A methionine, flanked by lysine and arginine side chains, marks this site on a bacterial methionine–tRNA ligase, the enzyme that attaches methionine to its tRNA. The binder is a nanobody, whose three variable loops are CDR1, CDR2 and CDR3.

Target: MSDSETPAPESACEQIPAEAPPASPAKATITYDDFCKLDLRVGKIVEVADHPNADKLLVLQVDLGNEKRQLLAGIKQYYSHESLLGRNIIVVANLAPRKMRGLESQGMLIAASTDDEKSDVVILTTEKDTPPGATCS

Starting nanobody: EVQLVESGGGLVQTGDSLRLSCAASGSDFDDYVAAWFRQAPGKQRELVARVGSNGDASYADFAKVRFTISRDTAKQTVYLQMSSLRPEDTAVYYCAVDPFLVRYWGQGTQVTVSS

Predicted starting complex, target first:
């Protein structure tokens, strides 16, 4: 079982001696083959607009190197258009298209939510300048 | 925008069962993760259960045995079946959905469990 992190997690201990307060339940374990089903790509945001019919969503045009894609993302309250333009993001490129209020999203960017109330939502990016379309693993 | 309407709350006695419903409007998306949260007086809101579009569910430890989350995709409705209710389950129960990283909340439904 693996997640992307610098040190390998040592999940050898499944017995917690003291009961912790209730926390958000963990998602089920997946196999490495499941992880390999994801097509993760670096994308560059080349256009940002407000969603005309969903006030919390942005409409992003994202350059994946060999194509440009439209993504929807509920990050409007956290980021200005200017702060996003030109930024690298990590895209799940093989997600089935989804619609929201008449517009289609052809993938999804990856972000960290700091809590269940989504007090902050922080998009993932590359640490160094990386070409659009680079694969992630 | 997505609107969520909870129903099914009320006053019940210890040991009773209750089913909460959450109807979602704005249904031009085909899948979403849905969840139930609760907030007891003076406490922080806490996750009770979540269910994915494929029906996979996960539960907080306090809910694993007594509560079941389910969904009816055709009706855009999420349910929380609560059994063996206890006074500590008294709370406002909220449903939530997370399309595209944004969280939408319902207005909440009160559940009160008396001794």
């Amino acid at each position: 079982m693996s997640d992307s992190e610098t040190p390998a997690p040592e999940s050898a201990c499944e017995q917690i001696p003291a009961e912790a307060p209730p926390a958000s339940p963990a998602k089920a374990t997946i196999t490495y083959d499941d992880f390999c089903k994801l097509d993760l790509r670096v994308g560059k945001i080349v256009e940002v607009a407000d969603h005309p019919n969903a006030d919390k969503l942005l409409v992003l045009q994202v350059d994946l190197g060999n194509e440009k894609r439209q993504l929807l993302a509920g990050i409007k309250q956290y980021y200005s258009h200017e702060s996003l333009l030109g930024r690298n993001i990590i895209v799940v490129a093989n997600l089935a298209p989804r619609k929201m209020r008449g517009l289609e999203s052809q993938g999804m960017l990856i972000a960290a939510s700091t809590d269940d109330e989504k007090s902050d939502v922080v998009i993932l990016t590359t640490e160094k300048d990386t070409p659009p379309g680079a694969t992630c693993s | 925008e997505v609107q969520l309407v909870e129903s099914g709350g009320g006053l019940v006695q210890t040991g009773d069962s209750l089913r909460l419903s959450c109807a979602a409007s704005g249904s031009d998306f085909d899948d979403y993760v849905a969840a139930w949260f609760r907030q007891a007086p003076g406490k922080q809101r806490e996750l009770v259960a979540r269910v994915g579009s494929n029906g996979d569910a996960s539960y907080a430890d306090f809910a694993k045995v007594r509560f079941t989350i389910s969904r009816d995709t055709a009706k855009q409705t999420v349910y929380l079946q609560m059994s063996s209710l206890r006074p500590e389950d008294t709370a406002v129960y909220y449903c939530a959905v997370d399309p595209f990283l944004v969280r939408y909340w319902g207005q909440g439904t009160q559940v009160t469990v008396s001794s």

All structures and outcomes here are computed predictions of how the two proteins meet, and none is measured. Numbering is sequential along each chain, with no antibody scheme. Every edit is to the binder and is compared with the working design, the best so far.

## Round 1

Q: Tyr104 in CDR3 rests against target Met100. In what direction, if any, would Tyr104→Trp move predicted binding?

A: It stays about level, so Tyr104 remains. The larger ring lies against target Lys56 instead, apparently trading one contact for another of similar value.

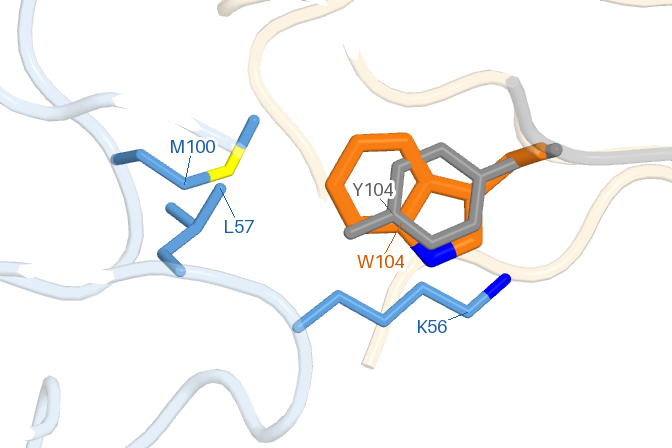
Tyr104→Trp near target Lys56, Leu57 and Met100, with the old side chain gray, the new one orange and target residues blue. These views use one predicted model apiece and draw its polar contacts as dashes; the text goes by what most predictions agree on, which may be fewer bonds.

## Round 2

Q: Phe29 in CDR1 touches target Met100, and Leu101 in CDR3 meets target Met108 and Ala111. What do Phe29→Trp and Leu101→Pro do to predicted affinity?

A: They lower it sharply and are discarded. The variant has no reliable placement on the target. Proline may distort CDR3, or tryptophan may crowd CDR1.

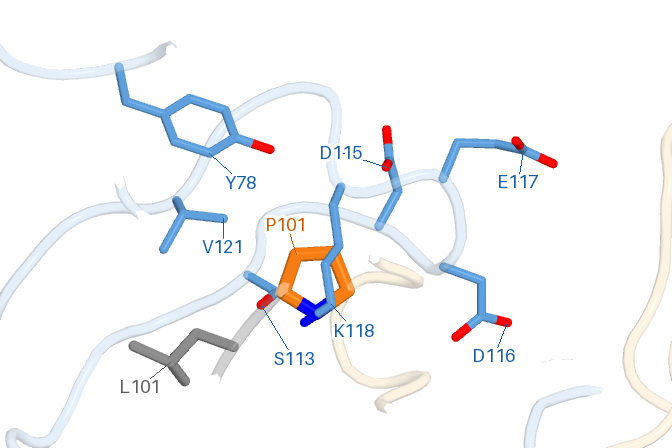
Leu101→Pro, laid onto the earlier pose, near target Asp116, Lys118 and Val121.

## Round 3

Q: In CDR2, Gly52 has no steady contact and Ser58 touches target Pro25; in CDR3, Val102 touches target Lys56. Would Gly52→Leu, Ser58→Tyr and Val102→Ala make predicted binding worse or better?

A: Better, and all three enter the working design. Leu52 finds no lasting partner, Tyr58 only grazes target residues 26 to 28, and Ala102 still meets target Lys56. Binder Gly26 gains a backbone hydrogen bond to target Arg101, and binder Phe100 reaches target Ala73. The loops may sit more snugly, though no single edit can be credited.

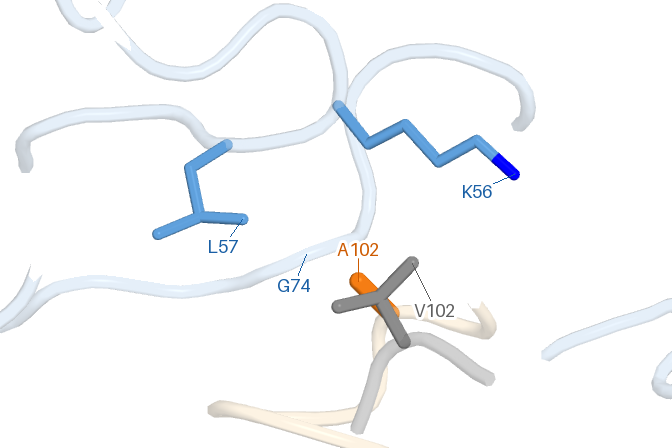
Val102→Ala beside target Lys56, Leu57 and Gly74.

## Round 4

Q: Asp31 in CDR1 forms a salt bridge with target Arg98, and Ala102 touches target Lys56. Do Asp31→Gly and Ala102→Arg improve predicted binding, or are they a liability?

A: They are a serious liability and are dropped. With no dependable pose, the cause is uncertain: glycine removes a charge pair, while arginine probably brings bulk and positive charge next to a lysine.

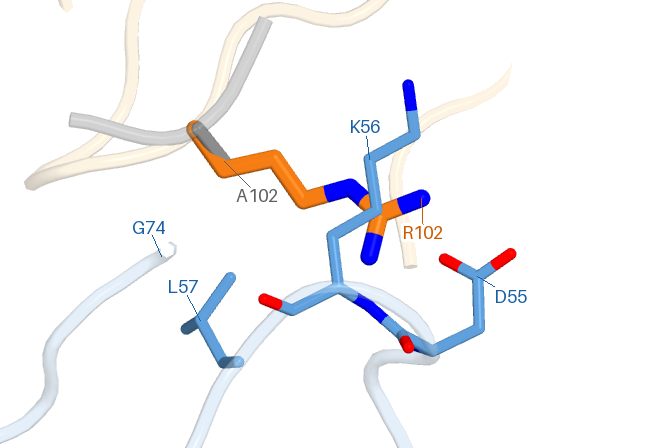
Ala102→Arg, laid onto the earlier pose, near target Asp55, Lys56, Leu57 and Gly74.

## Round 5

Q: Tyr32 in CDR1 hydrogen-bonds to the backbone of target Lys99. Phe100 in CDR3 nestles among target Leu72, Ala73, Arg98, Met100 and Ser105. Would a variant with Tyr32→Arg and Phe100→Tyr be preferred?

A: No, the working design is predicted to bind far better. The variant cannot be placed with confidence. Arginine may be repelled by this basic stretch of the target, but the pairing leaves the cause open.

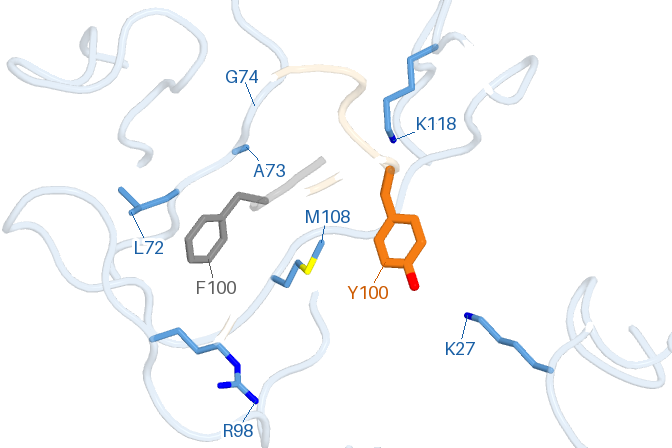
Phe100→Tyr, laid onto the earlier pose, near target Leu72, Ala73, Gly74 and Arg98.

## Round 6

Q: Tyr59 in CDR2 brushes target Pro25. Leu101 lies against target Met108 and Leu109, its backbone bonded to target Lys118. Which way would Tyr59→Asn and Leu101→His move predicted binding?

A: Neither way, and they are not kept. Asn59 stays marginal. His101 preserves leucine's contacts, touches target Ala111 and hydrogen-bonds to the backbone of target Leu109, which may offset the cost of burying a polar ring.

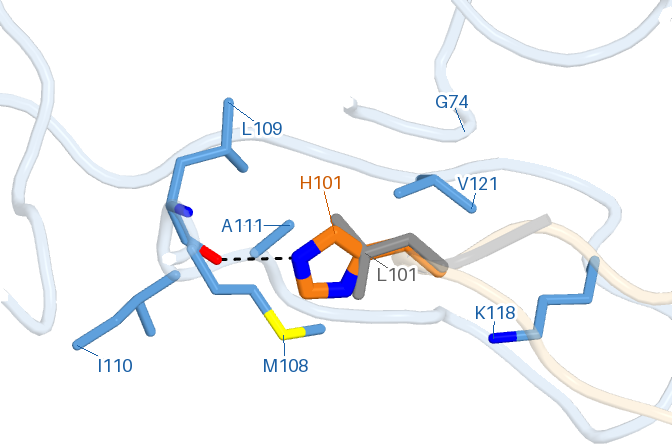
Leu101→His among target Met108, Leu109, Ala111 and Lys118.

## Round 7

Q: Arg50 in CDR2 hydrogen-bonds to the backbone of target Pro25. What does Arg50→His do to predicted affinity?

A: Nothing meaningful, so arginine stays. Histidine only skims target Pro25, while binder Tyr58 settles against it, perhaps compensating for the lost bond.

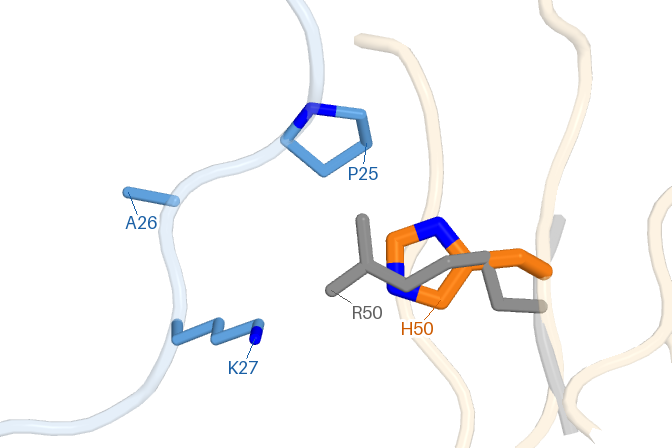
Arg50→His near target Pro25, Ala26 and Lys27.

## Round 8

Q: Val33 in CDR1 has no regular target partner, and Pro99 in CDR3 touches target Met100. Would Val33→Ile and Pro99→Ile make the binder worse or better?

A: Better, by prediction, and both are carried forward. Ile33 stays off the target and Ile99 still touches target Met100. Binder Asp98 gains a salt bridge to target Lys118 and binder Phe100 reaches target Leu57, although binder Tyr32 loses its hydrogen bond. Replacing proline may let CDR3 relax into the site, but Ile33 could also contribute.

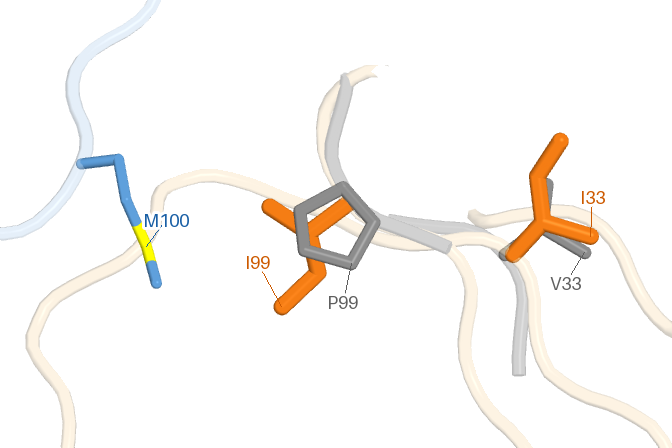
Pro99→Ile and Val33→Ile, with target Met100.

## Round 9

Q: Ser27 in CDR1 leans on target Arg101. Is Ser27→Arg an improvement or a liability?

A: Neither; it is predicted to be neutral and is left out. The new arginine holds no steady contact, and binder Gly26 and Asp28 lose hydrogen bonds to target Arg101. Those bonds appear dispensable here.

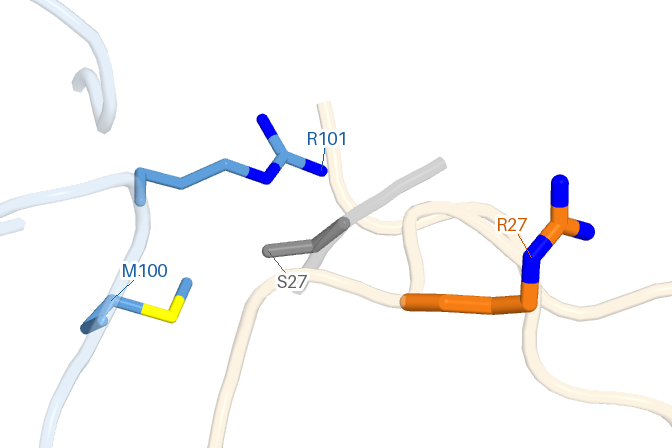
Ser27→Arg near target Met100 and Arg101.

## Round 10

Q: Asp30 in CDR1 touches target Arg98 and bonds to the backbone of target Lys99. Tyr59 grazes target Pro25, and Ala102 fits against target Lys56 and Gly74. Would a variant with Asp30→Arg, Tyr59→Thr and Ala102→Glu be preferred?

A: No, the working design is expected to bind much better. The pose shifts, leaving Arg30 and Thr59 without steady partners. Glu102 meets target Leu57 and Met100 and forms a salt bridge with target Arg101. Charge reversal at 30 or crowding at 102 may displace the binder, and the new bridge does not make up for it.

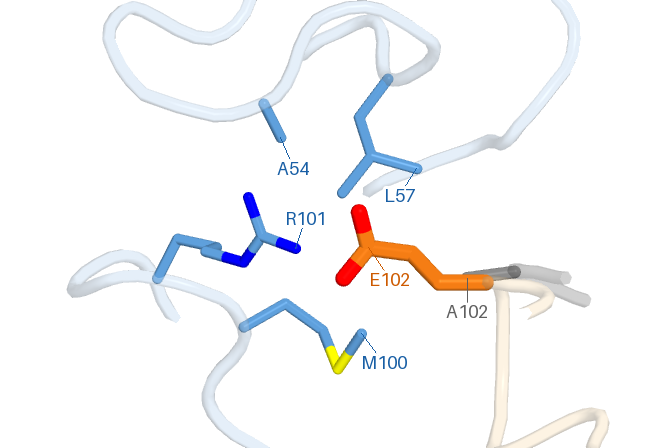
Ala102→Glu, with the old binder laid onto the new pose, near target Leu57, Met100 and Arg101.

## Round 11

Q: Asp28 in CDR1 bonds to the backbone of target Arg101, and Arg50 now forms a salt bridge with target Asp116. In what direction would Asp28→His and Arg50→Ser move predicted binding?

A: Downward, so both are rejected. Neither new residue engages the target, and binder Leu47, Ile99 and Trp105 also lose contacts. Releasing two polar attachments together may loosen the fit.

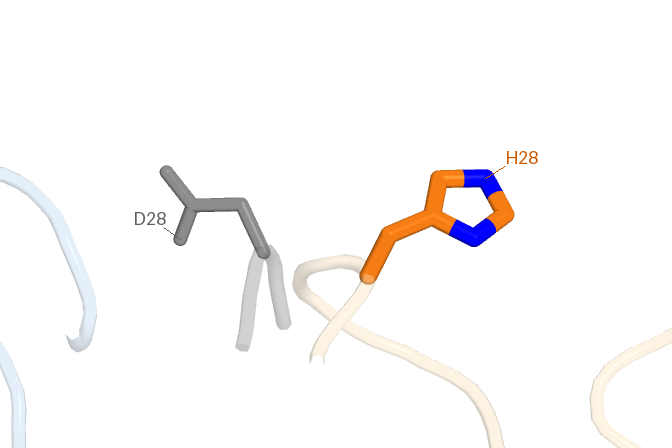
Asp28→His, with the old binder laid onto the new pose and no target residue close enough to draw.

## Round 12

Q: Ser27 touches target Arg101, Phe100 fills the pocket by target Leu72, and Arg103 in CDR3 contacts target Lys56, Asp116 and Lys118. What do Ser27→Arg, Phe100→Leu and Arg103→Lys do to predicted affinity?

A: It holds steady, and the working design is unchanged. Arg27 again lacks a partner. Leu100 keeps target Leu72, Arg98 and Met100, and Lys103 reproduces arginine's hydrogen bonds. Conserving hydrophobic character at 100 and positive charge at 103 seems sufficient.

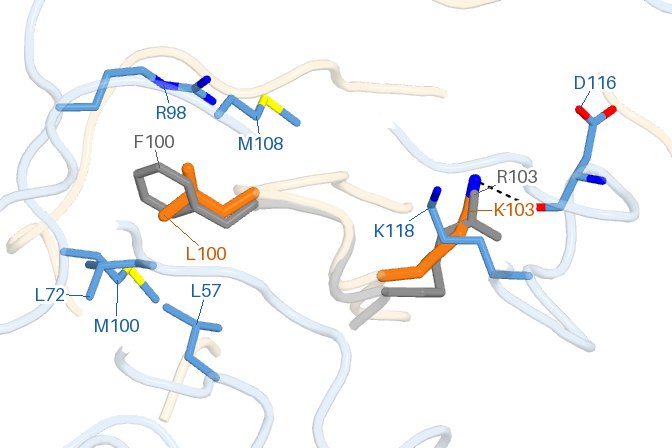
Phe100→Leu and Arg103→Lys near target Leu72, Met100, Asp116 and Lys118.

## Round 13

Q: Ile99 touches target Met100, and Ala102 touches target Lys56 and Gly74. Would Ile99→Pro and Ala102→Val, which restore the starting residues, make predicted binding worse or better?

A: Far worse, so neither is adopted. Both positions keep their partners, so their contacts do not explain the drop. Binder Asp28, Arg45 and Leu47 lose interactions, suggesting that one or both positions govern how the whole binder sits.

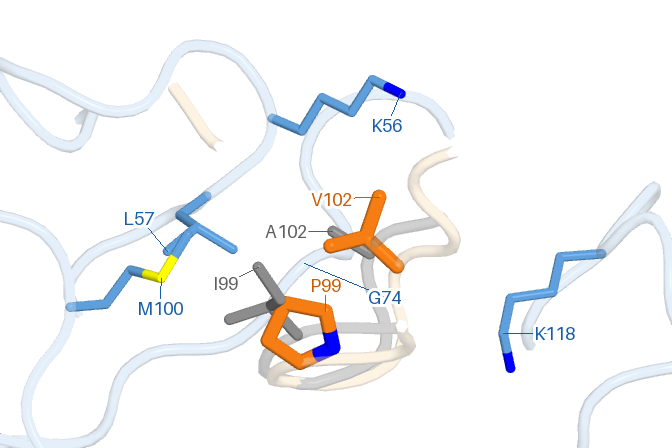
Ala102→Val and Ile99→Pro near target Lys56, Gly74 and Met100.

## Round 14

Q: Gly26 and Ser27 in CDR1 both contact target Arg101, and Ile99 touches target Met100. Do Gly26→Trp, Ser27→Tyr and Ile99→Thr help predicted binding or harm it?

A: They harm it greatly and are set aside. No trustworthy pose emerges. Adjacent large rings may overcrowd CDR1, or threonine may be too small and polar beside the methionine.

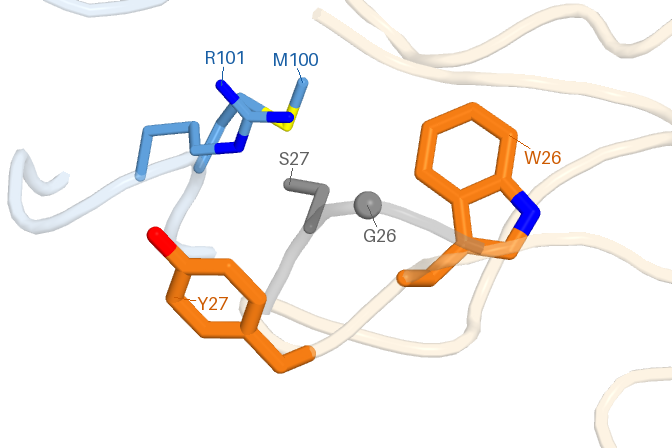
Gly26→Trp and Ser27→Tyr, laid onto the earlier pose, near target Met100 and Arg101.

## Round 15

Q: Tyr58 in CDR2 rests on target Pro25. Would the Tyr58→Leu variant be preferred?

A: Yes, it is predicted to bind better and becomes the working design. Leucine keeps target Pro25 and adds target Lys27. Its compact, branched shape probably suits the proline ring and the lysine's hydrocarbon stem.

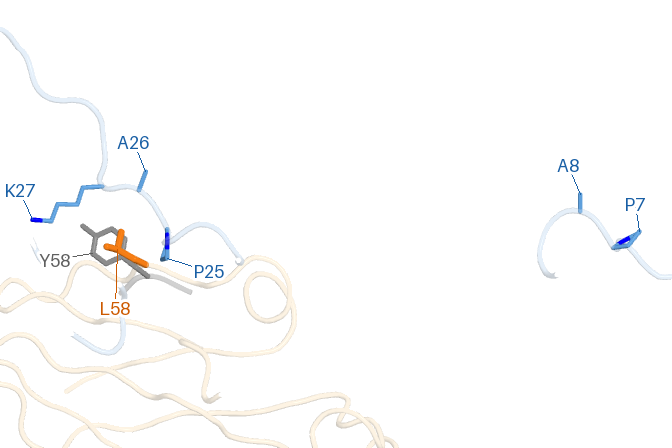
Tyr58→Leu beside target Pro25, Ala26 and Lys27.

## Round 16

Q: Ser27 now only brushes target Met100. Which way would Ser27→Val move predicted binding?

A: It stays put, and serine remains. Valine makes the same glancing contact, suggesting a peripheral position. The salt bridge from binder Asp31 to target Arg98 disappears without evident cost.

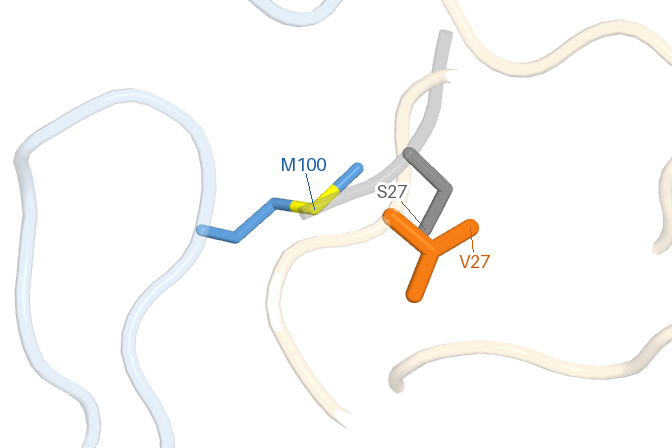
Ser27→Val near target Met100.

## Round 17

Q: Phe100 contacts target Leu57, Leu72, Arg98, Met100 and Ser105, with a backbone hydrogen bond to target Gly74. What does Phe100→Tyr alone do to predicted affinity?

A: Little, so phenylalanine stays. Tyrosine retains the backbone bond and exchanges target Leu57 and Arg98 for Met108. The pocket appears to accept a hydroxyl, pointing to Tyr32→Arg as the likelier trouble in round 5, although the surrounding design has since changed.

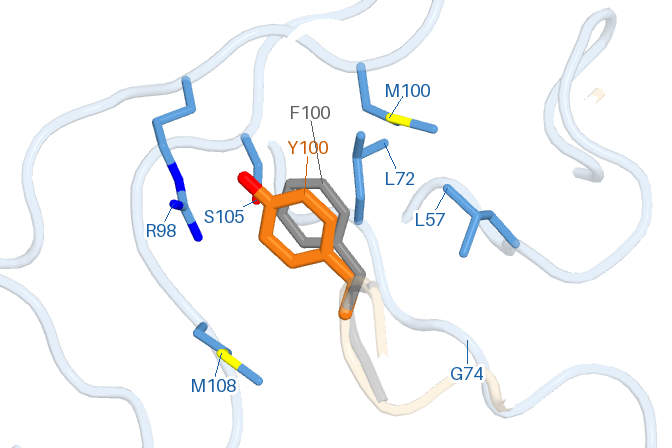
Phe100→Tyr among target Leu72, Gly74, Met100, Ser105 and Met108.

## Round 18

Q: Starting from those same Phe100 contacts, would Phe100→Leu alone make predicted binding worse or better?

A: Neither, and it is not kept. Leucine gives up target Arg98 and Ser105 but holds target Leu57, Leu72, Met100 and the backbone bond to Gly74. An aromatic ring seems optional.

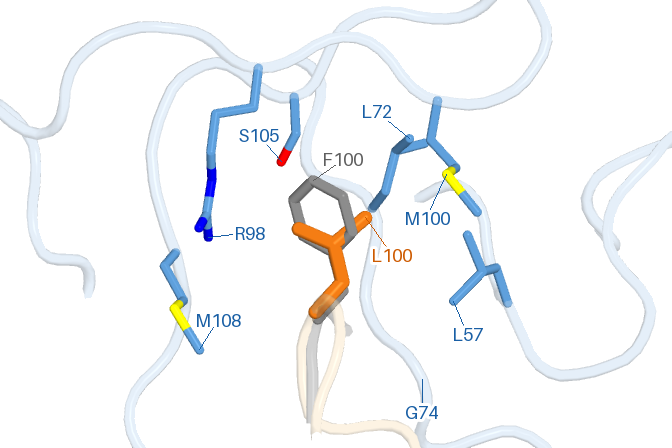
Phe100→Leu among target Leu57, Leu72, Gly74 and Met100.

## What this target wants

The best design comes from round 15 and is predicted to bind far better than the start, with a confidently modelled interface. It carries Val33→Ile, Gly52→Leu, Ser58→Leu, Pro99→Ile and Val102→Ala.

Final nanobody: EVQLVESGGGLVQTGDSLRLSCAASGSDFDDYIAAWFRQAPGKQRELVARVLSNGDALYADFAKVRFTISRDTAKQTVYLQMSSLRPEDTAVYYCAVDIFLARYWGQGTQVTVSS

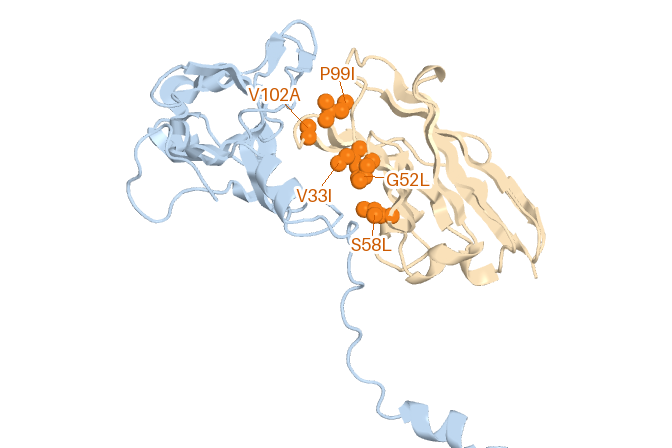
The final complex, with the target pale blue, the binder pale orange and side chains that differ from the start as orange spheres.

The predictions favor an interface centered on CDR3. Binder position 100 takes phenylalanine, tyrosine or leucine against target Leu72 and Met100, with its backbone bonded to target Gly74. Position 101 accepts leucine or histidine against target Met108 and Leu109. Isoleucine at 99 with a small alanine at 102 is favored over proline with valine. In CDR2, leucine at 58 against target Pro25 and Lys27 is the only gain traced to a single edit.

Around this core, the favored design matches charges: binder Asp31 and Asp98 face target Arg98 and Lys118, while binder Arg45 and Arg50 face target Glu117 and Asp116. Not every pair appears essential. Position 103 takes arginine or lysine, and positions 27 and 104 tolerate the single edits tried.

The predictions argue against proline at 101, long charged side chains at 102, arginine at 30 or 32, bulky rings at 26 and 27 together, and giving up both Asp28 and Arg50. These cautions all come from combined edits, so the individual culprits remain uncertain.